# Reading the interface of a minibinder for a DUF2505 protein

The starting design is a three-helix minibinder of 69 residues that lies against a DUF2505 domain-containing protein from Mycobacteriaceae. All structures and binding effects here come from computation, and none has been measured.

Target sequence: MSKRTVSTVNFPAPAEKIYQDFASRDYWETLMSAYGWLTPVSEIHTFIVTDDGIDVVLKQNLPRIYLPPIAQKVMLTDMVITRVQHFAPFDHRKGSAIGSYGASVPAGPGSFTGVCTLTDTDQGSQLKLSSTCKVYIPFIGGKLEDLILYHLGDLFRVEEGFIADWISKHH

Starting design: MKKPFGLSKDDLKEIMREFLKRFKGSKEGKKYTIFIIAILVLFQRFEGDFDDEMEELMEKLAEVVQENQ

A model of the two together, with the target as the first chain:
């Protein structure tokens, strides 16, 4: 019942430069600000850069007061999406880095995870992402997985546009 | 293409109706319904306002939660 999608994002900058962007708190702060239209209260919960790589935890919050009245009647807390991102140390010999990510909502009957690889290309670099979604609801879980992954593709398009804009201003 | 098939508001309505058919009155339906309502709210912010039928289905989903409180 799990569903999977693969996406590729190309950058006009070397992989090492993109890795340095991911190792910058300003990058993630700008990304959270860019999500104001969907999750007005978004923040960096954790941002750690060490010799073991980059670890980021993001809290993308749609406060309960922004929900339609009918949803407020049944939802007792804010809608907080927790996103986790990890990048292993940049491999200077290969010009690449591998990473992983996940997303969740409180008490949600599902999982969303992914792996990614940032590599050099002739024109700059690319990030390949492989995402898996599972929804543990009988009869309709497969349809919800399709819906979530379809809109995730749209979200990746939005983030792709954000990254391109970031690159034009910082590289 | 990255889009294996398109989902429309009609497909979403079908999912909501099938869910109500199978889970109305069940204890498992309460937690599933809360998750579905959360997804629908995100879709509304992503796709735009609900039509009258979507709002009606949302109210039926909320009744599932309230019936089991």
């Amino acid at each position: 019942m799990s569903k999977r999608t693969v996406s590729t994002v190309n950058f006009p900058a070397p992989a090492e430069k993109i890795y340095q962007d991911f190792a910058s708190r300003d990058y993630w702060e700008t990304l959270m600000s860019a999500y104001g239209w969907l999750t007005p209260v978004s923040e960096i919960h954790t941002f750690i850069v060490t010799d073991d790589g980059i670890d980021v935890v993001l809290k993308q919050n749609l406060p309960r007061i922004y929900l339609p009245p009918i949803a407020q009647k049944v939802m007792l807390t804010d809608m907080v999406i927790t996103r986790v991102q990890h990048f292993a140390p940049f491999d200077h010999r290969k010009g690449s880095a591998i990473g992983s990510y996940g997303a969740s909502v409180p008490a949600g009957p599902g999982s969303f995870t992914g792996v990614c690889t940032l590599t050099d290309t002739d024109q700059g670099s690319q990030l390949k992402l492989s995402s898996t979604c599972k929804v543990y609801i009988p009869f309709i879980g497969g349809k919800l997985e399709d819906l979530i992954l379809y809109h995730l593709g749209d979200l990746f398009r939005v983030e792709e546009g954000f990254i391109a804009d970031w690159i034009s201003k910082h590289h | 293409m990255k889009k294996p098939f398109g989902l429309s508001k009609d497909d979403l309505k079908e999912i909501m109706r099938e869910f109500l058919k199978r889970f109305k009155g069940s204890k498992e339906g309460k937690k599933y319904t809360i998750f579905i309502i959360a997804i629908l709210v995100l879709f509304q912010r992503f796709e735009g306002d609900f039509d009258d039928e979507m709002e009606e289905l949302m109210e039926k989903l909320a009744e599932v939660v309230q019936e089991n409180q």

Helix 1 rests I15 and F19 against the target's I140. Helix 2 runs through the middle of the site: L42 meets target M79 and I81, R45 hydrogen-bonds to the backbone of target W37 and L38, and F46 lies against target W37, D154 and L155. Helix 3 covers target I70 and V74.

Each variant is built on the best design so far, called the parent, and compared with it.

## Variant 1

Do F19M, V41F and R45I improve affinity for the target?

Result: No, predicted affinity drops. M19 keeps its contact with target I140, and F41 trades target M79 for L67 and A71. I45 still touches target W37 and L38, but its side chain cannot hydrogen-bond to their backbone, a plausible source of the loss.

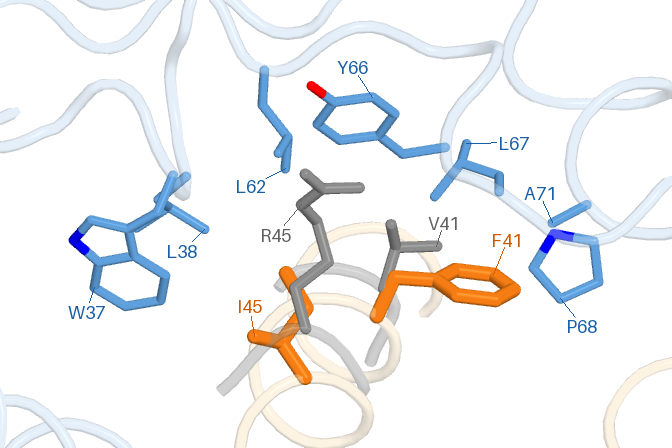
V41F and R45I near target W37, L38, L67 and A71, with old side chains gray, new ones orange and target residues blue. These views use one predicted model apiece and draw its polar contacts as dashes; a bond that most other predictions lack is treated as absent in the text.

## Variant 2

Would I37L, A38G and A62V count as affinity-maturing replacements?

Result: Yes, they mature predicted affinity, and this variant becomes the parent. On helix 3, the larger V62 reaches target V74 as well as I70. On helix 2, L37 gives up target A71 and G38 eases away from target M79. Fuller coverage of the hydrophobic patch by helix 3 may explain the gain, though no replacement is tested alone.

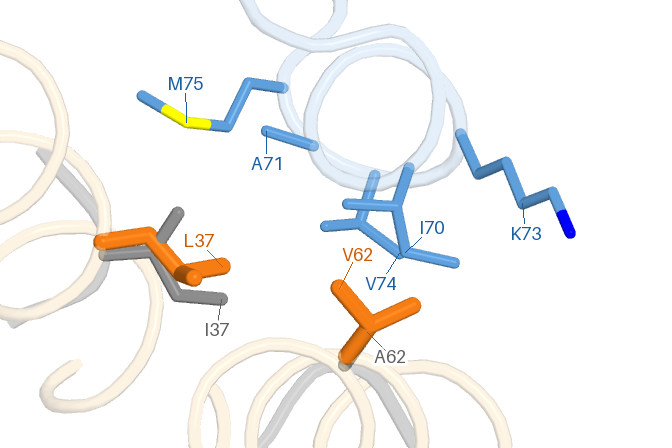
A62V and I37L beside target I70, A71, V74 and M75.

## Variant 3

In what direction, if any, do P4R, F23N, I36L and E47L move binding?

Result: Upward, by prediction, and all four are carried forward. In the parent, neither P4 nor E47 holds a steady contact. Now R4 forms a salt bridge with target D154, and L47 rests on target H151. N23 gives up the phenylalanine's contacts with target loop residues 137–139, while L36 stays peripheral. Adding a positive charge and removing a negative one probably suits the area around the acidic D154.

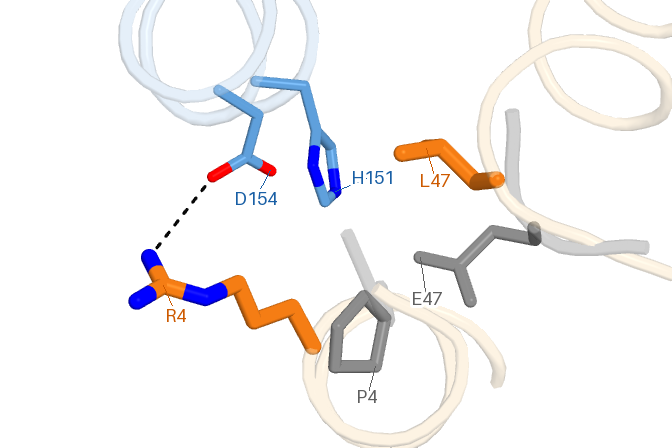
P4R and E47L near target H151 and D154, with the old binder laid onto the new pose.

## Variant 4

If we make F19H, F35L, F43V and F46A, do we lose affinity?

Result: Yes, predicted affinity falls. H19 only grazes target I137 and I140, L35 loses target V105 and I137, V43 leaves the target helix bearing L147, and A46 scarcely reaches target W37. Removing four phenylalanines likely leaves much hydrophobic surface uncovered, but their shares of the loss cannot be separated.

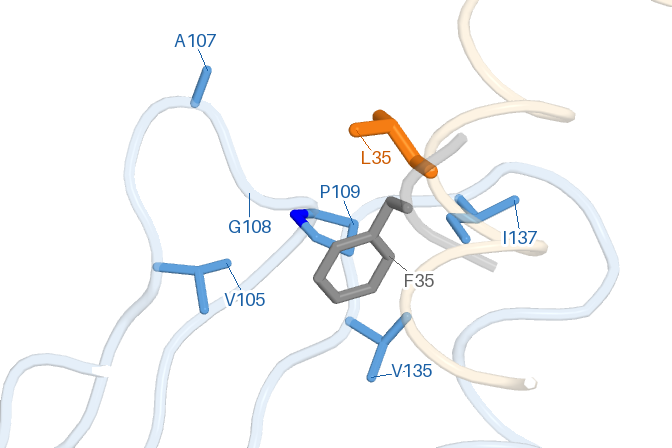
F35L beside target V105, G108, P109 and I137.

## Variant 5

Does binding rise after M1Q, L12A and F35D?

Result: No, predicted binding stays flat, and the parent stands. Position 1 has little contact to lose, A12 retreats from target L147, and D35 keeps only target P109 and I137. A new salt bridge from binder E18 to target K143 may compensate, and the ring at 35 appears dispensable here.

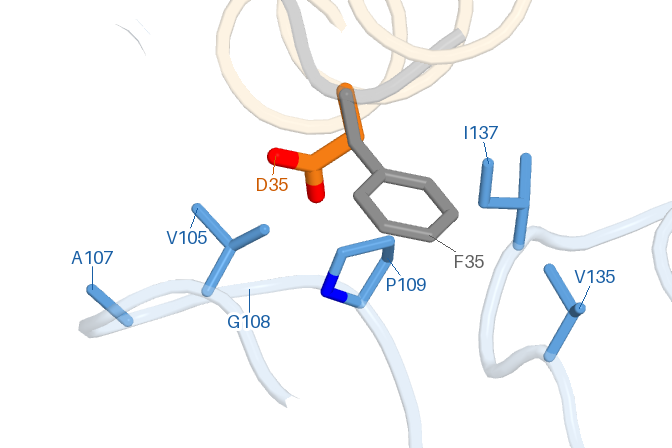
F35D near target V105, P109 and I137.

## Variant 6

Can G38A with R45E improve the binder's affinity?

Result: No, predicted affinity drops sharply. A38, like the glycine, only skims target M75 and M79. E45 touches target W37 but loses the backbone hydrogen bonds, and binder R4 and S8 lose their links to target D154 and H151. A carboxylate is probably a poor partner for backbone carbonyls that accept hydrogen bonds from arginine.

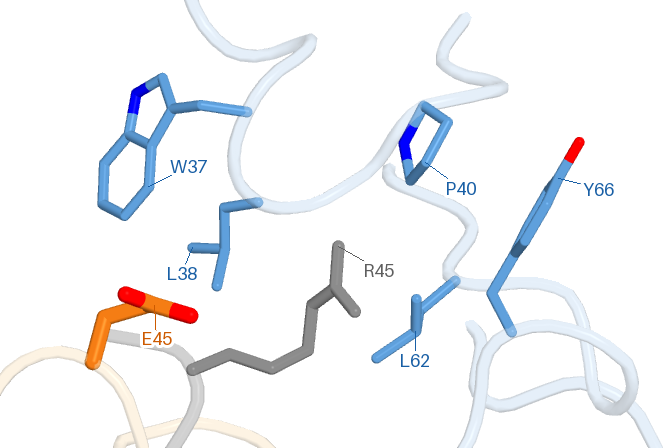
R45E among target W37, L38 and L62.

## Variant 7

Is the combination of R4K, D11A, R22K and F43L affinity-maturing?

Result: No, computed affinity stays flat, so the parent is retained. K4 preserves the salt bridge to target D154, and K22 still lies on target F139, as suits swaps between long, basic side chains. A11 and L43 loosen their hold around target L147. Those contacts may be minor, or offset by new bonds from binder E18 and N23 to target K143 and P138.

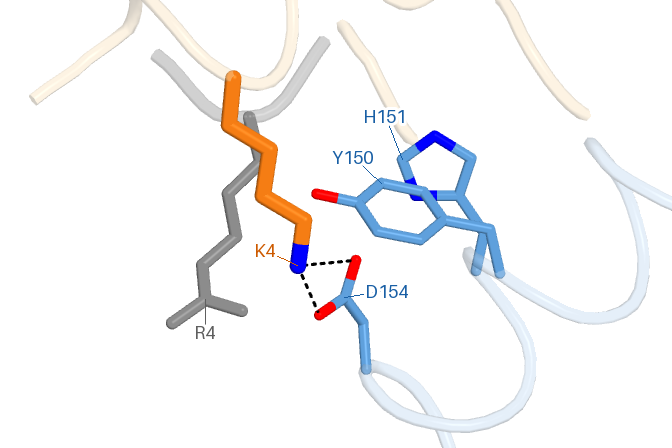
R4K beside target Y150, H151 and D154.

## Variant 8

Which way, if at all, do F5Y, D11N, I15V and L37E shift binding?

Result: Downward, by a large predicted margin. Y5 gains target Y150, but N11 and the shorter V15 withdraw from target L147, and binder R4 and S8 lose their polar links. E37 brings a charge against the nonpolar target residues L67 and A71. Both that mismatch and the loosening of helix 1 could contribute.

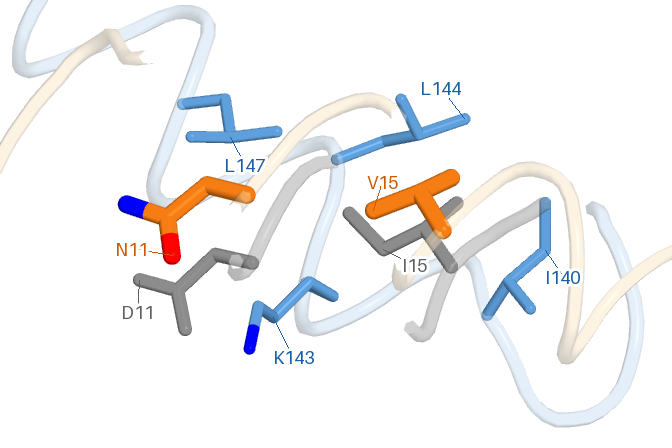
I15V and D11N facing target I140, K143, L144 and L147.

## Variant 9

Do we give up affinity with D11T, L42F and F43Y?

Result: No, predicted affinity is kept, though the parent is not displaced. T11 holds on to target L147. F42 retains target M79 and I81 and extends to L38, T39 and L62, whereas Y43 loses target L147, I148 and H151. The gain and loss may cancel, or both may matter little.

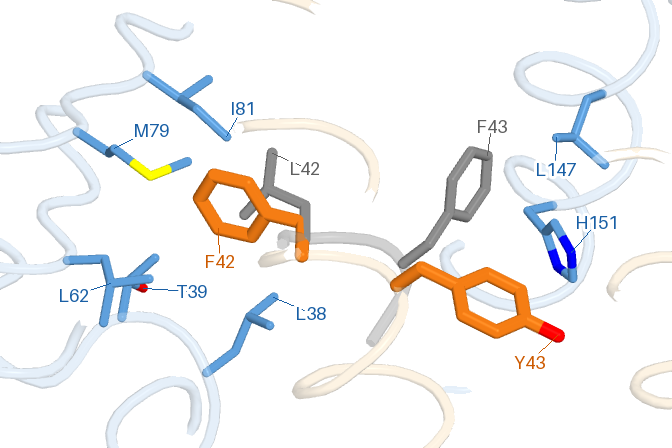
L42F and F43Y with target L38, M79, I81, L147 and H151.

## Variant 10

Is binding stronger after R22N, L42F and Q66K?

Result: No, modelled binding stays level, and the parent remains. N22 still touches target F139, and F42 again spreads across its hydrophobic pocket. K66 keeps target V74 but sits near the like charge of target K73. The pocket seems to accept a ring without clearly rewarding it.

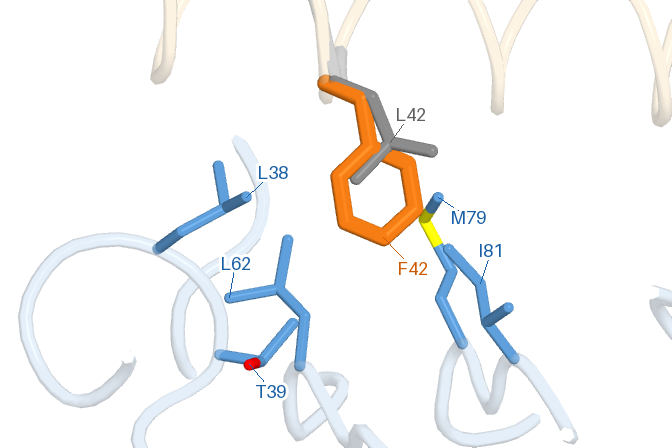
L42F among target L38, T39, L62, M79 and I81.

## Variant 11

Does pairing G38L with L47D improve affinity?

Result: No, predicted affinity drops. The binder's new L38 reaches target M79 and V105, but nearby binder F35 loses target G108 and I137, which suggests crowding. D47 abandons target H151 and returns an acid to the region of target D154. Either replacement could be responsible.

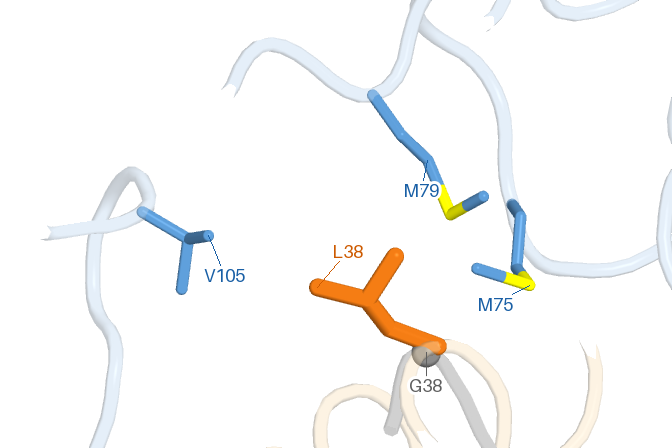
G38L beside target M75, M79 and V105.

## Variant 12

Would E18R, R22W, L36V and L42I mature affinity?

Result: No, they erode predicted affinity. R18 leaves target I140 and puts a positive charge beside target K143, which loses its salt bridge to binder E14. The beta-branched I42 keeps target M79 but misses I81. W22 adds target P138, and V36 remains marginal. Charge repulsion and a less well filled pocket are both plausible costs.

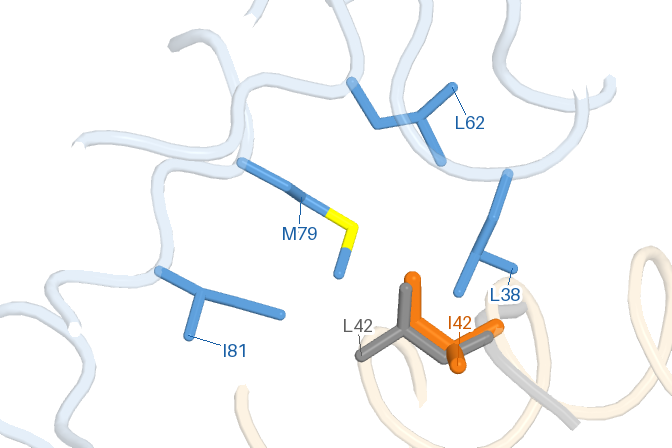
L42I near target L38, L62, M79 and I81.

## Variant 13

In what direction, if any, would E18R, F35R, F46Y and V65I move binding?

Result: Downward, in the prediction. R18 slips from target I140, and the bridge from binder E14 to target K143 disappears again. R35 trades target V105 and G108 for a hydrogen bond to the backbone of target Y136, Y46 hydrogen-bonds to target H151, and I65 stays on target V74. The new bonds may not repay the cost of burying polar groups.

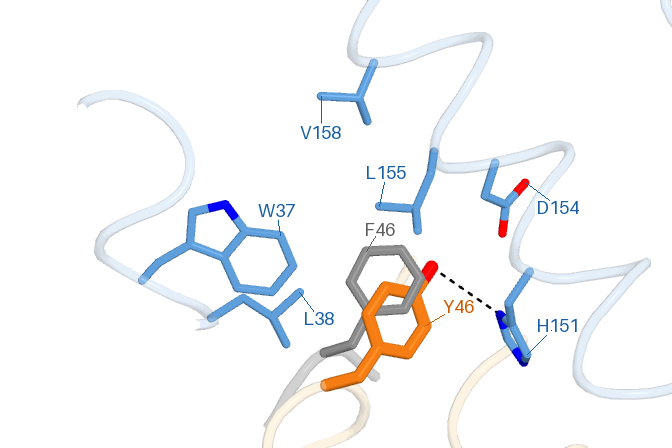
F46Y among target W37, L38, H151 and L155.

## Variant 14

If we introduce E14D, L42F, R45A and E59F, is affinity lost?

Result: Yes, predicted affinity falls steeply. The shorter D14 misses target K143, and A45 cannot bond to the backbone of target W37 and L38. F59 stays on target I70. Since L42F is tolerated in variants 9 and 10, suspicion falls mainly on the lost polar contacts, especially those of R45.

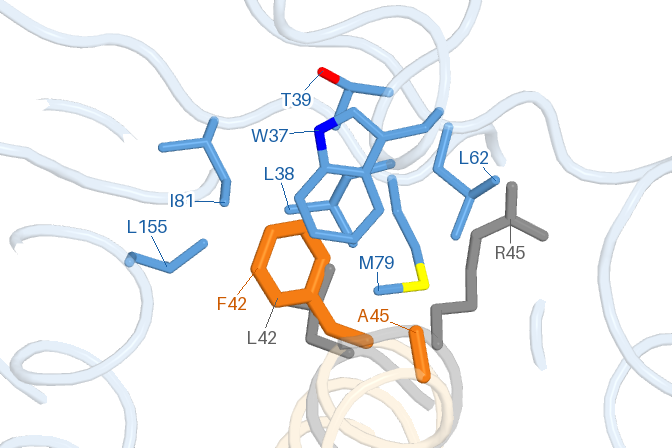
L42F and R45A near target W37, L38, M79 and I81.

## Variant 15

Will binding rise with F5L, L36W and F43D?

Result: No, it is predicted to fall greatly. The binder has no reliable placement, so contacts cannot explain the outcome. One guess is that aspartate is poorly tolerated where F43 meets target L147 and I148, and the bulky W36 may also fail to fit.

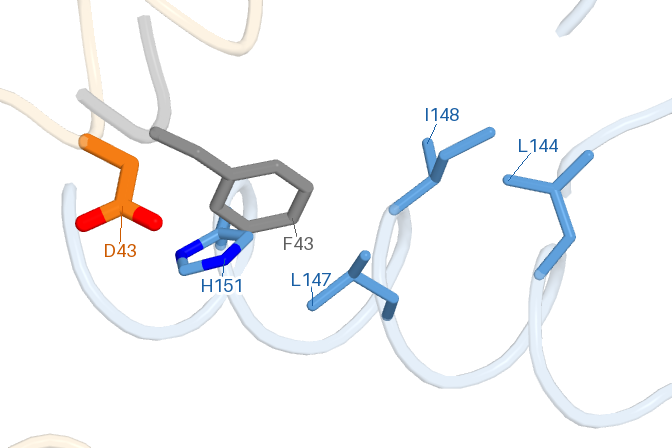
F43D with target L144, L147, I148 and H151.

## Variant 16

Do L42N and R45Y give the binder better affinity?

Result: No, computed affinity drops a long way. The polar N42 loses target I81 and hardly reaches M79. Y45 keeps target L62 but hydrogen-bonds to the backbone of target Y66 instead of W37 and L38. That bond apparently cannot make up for losing both the arginine and the leucine's hydrophobic fit.

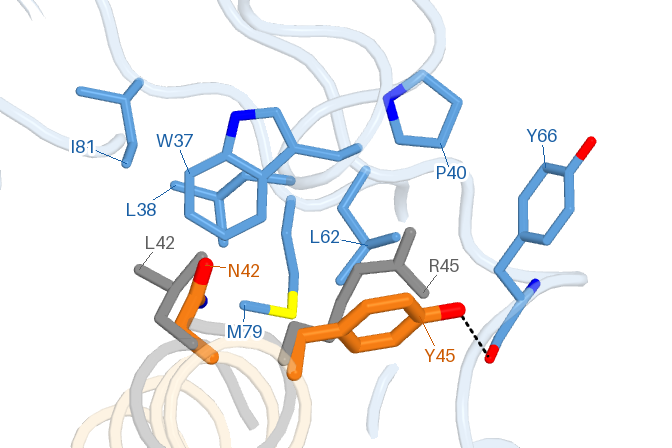
R45Y and L42N among target W37, L38, Y66, M79 and I81.

## Variant 17

Would R45I with F46N qualify as affinity-maturing?

Result: No, the pair severely erodes predicted affinity. I45 touches target W37, L38 and Y66 without the backbone bonds. N46 bonds to target H151 but uncovers W37 and L155, and binder R4 and S8 lose their polar links. Two adjacent anchors seem to go at once.

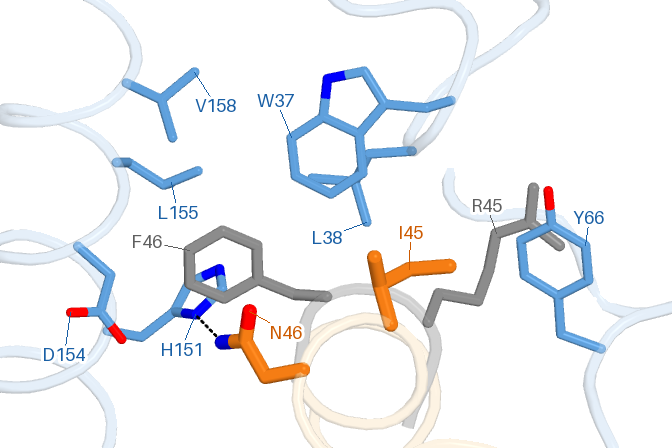
R45I and F46N beside target W37, L38, H151 and L155.

## Variant 18

Which way, if any, do R22K and G29A move binding?

Result: Upward, by prediction, and both are kept. K22 stays on target F139, while binder E18 gains a salt bridge to target K143 and binder N23 bonds to the backbone of target P138. Those bonds also appear with R22K in variant 7, without a net gain, so they may not be the whole explanation. A29 has no steady contact but may stabilize helix 2, since alanine favors a helix more than glycine does.

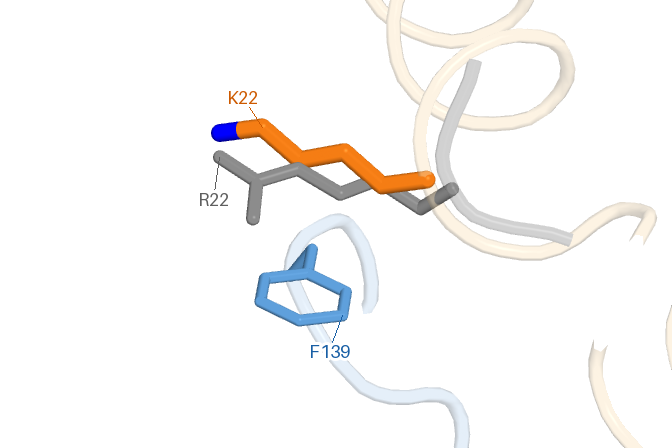
R22K against target F139.

## The final design and what the target favors

Variant 18 is the best design, with predicted binding far better than at the start. It carries P4R, R22K, F23N, G29A, I36L, I37L, A38G, E47L and A62V.

Final design: MKKRFGLSKDDLKEIMREFLKKNKGSKEAKKYTIFLLGILVLFQRFLGDFDDEMEELMEKLVEVVQENQ

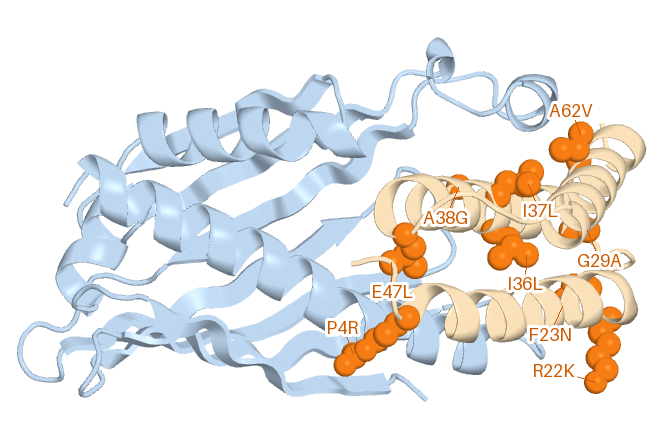
The final complex, with the target pale blue, the binder pale orange and side chains that differ from the start as orange spheres.

Because replacements always come in groups, each positional preference is an inference. The predictions most consistently favor a core on helix 2: arginine at 45 to bond with the backbone of target W37 and L38, phenylalanine at 46 against target W37 and L155, and leucine or phenylalanine at 42 over target M79 and I81. Every variant that replaces R45 or F46 loses predicted affinity.

Around that core, they favor glycine at 38, leucine at 47 by target H151, valine at 62 over target I70 and V74, and a basic residue at 4 near target Y150 and D154. On helix 1, they also favor keeping I15 and F19 on target I140, with glutamates near target K143. Positions 11, 22, 35 and 43 tolerate some change. The predictions argue against arginine at 18, acids at 37, 43, 45 or 47, and small polar side chains at 42 or 46.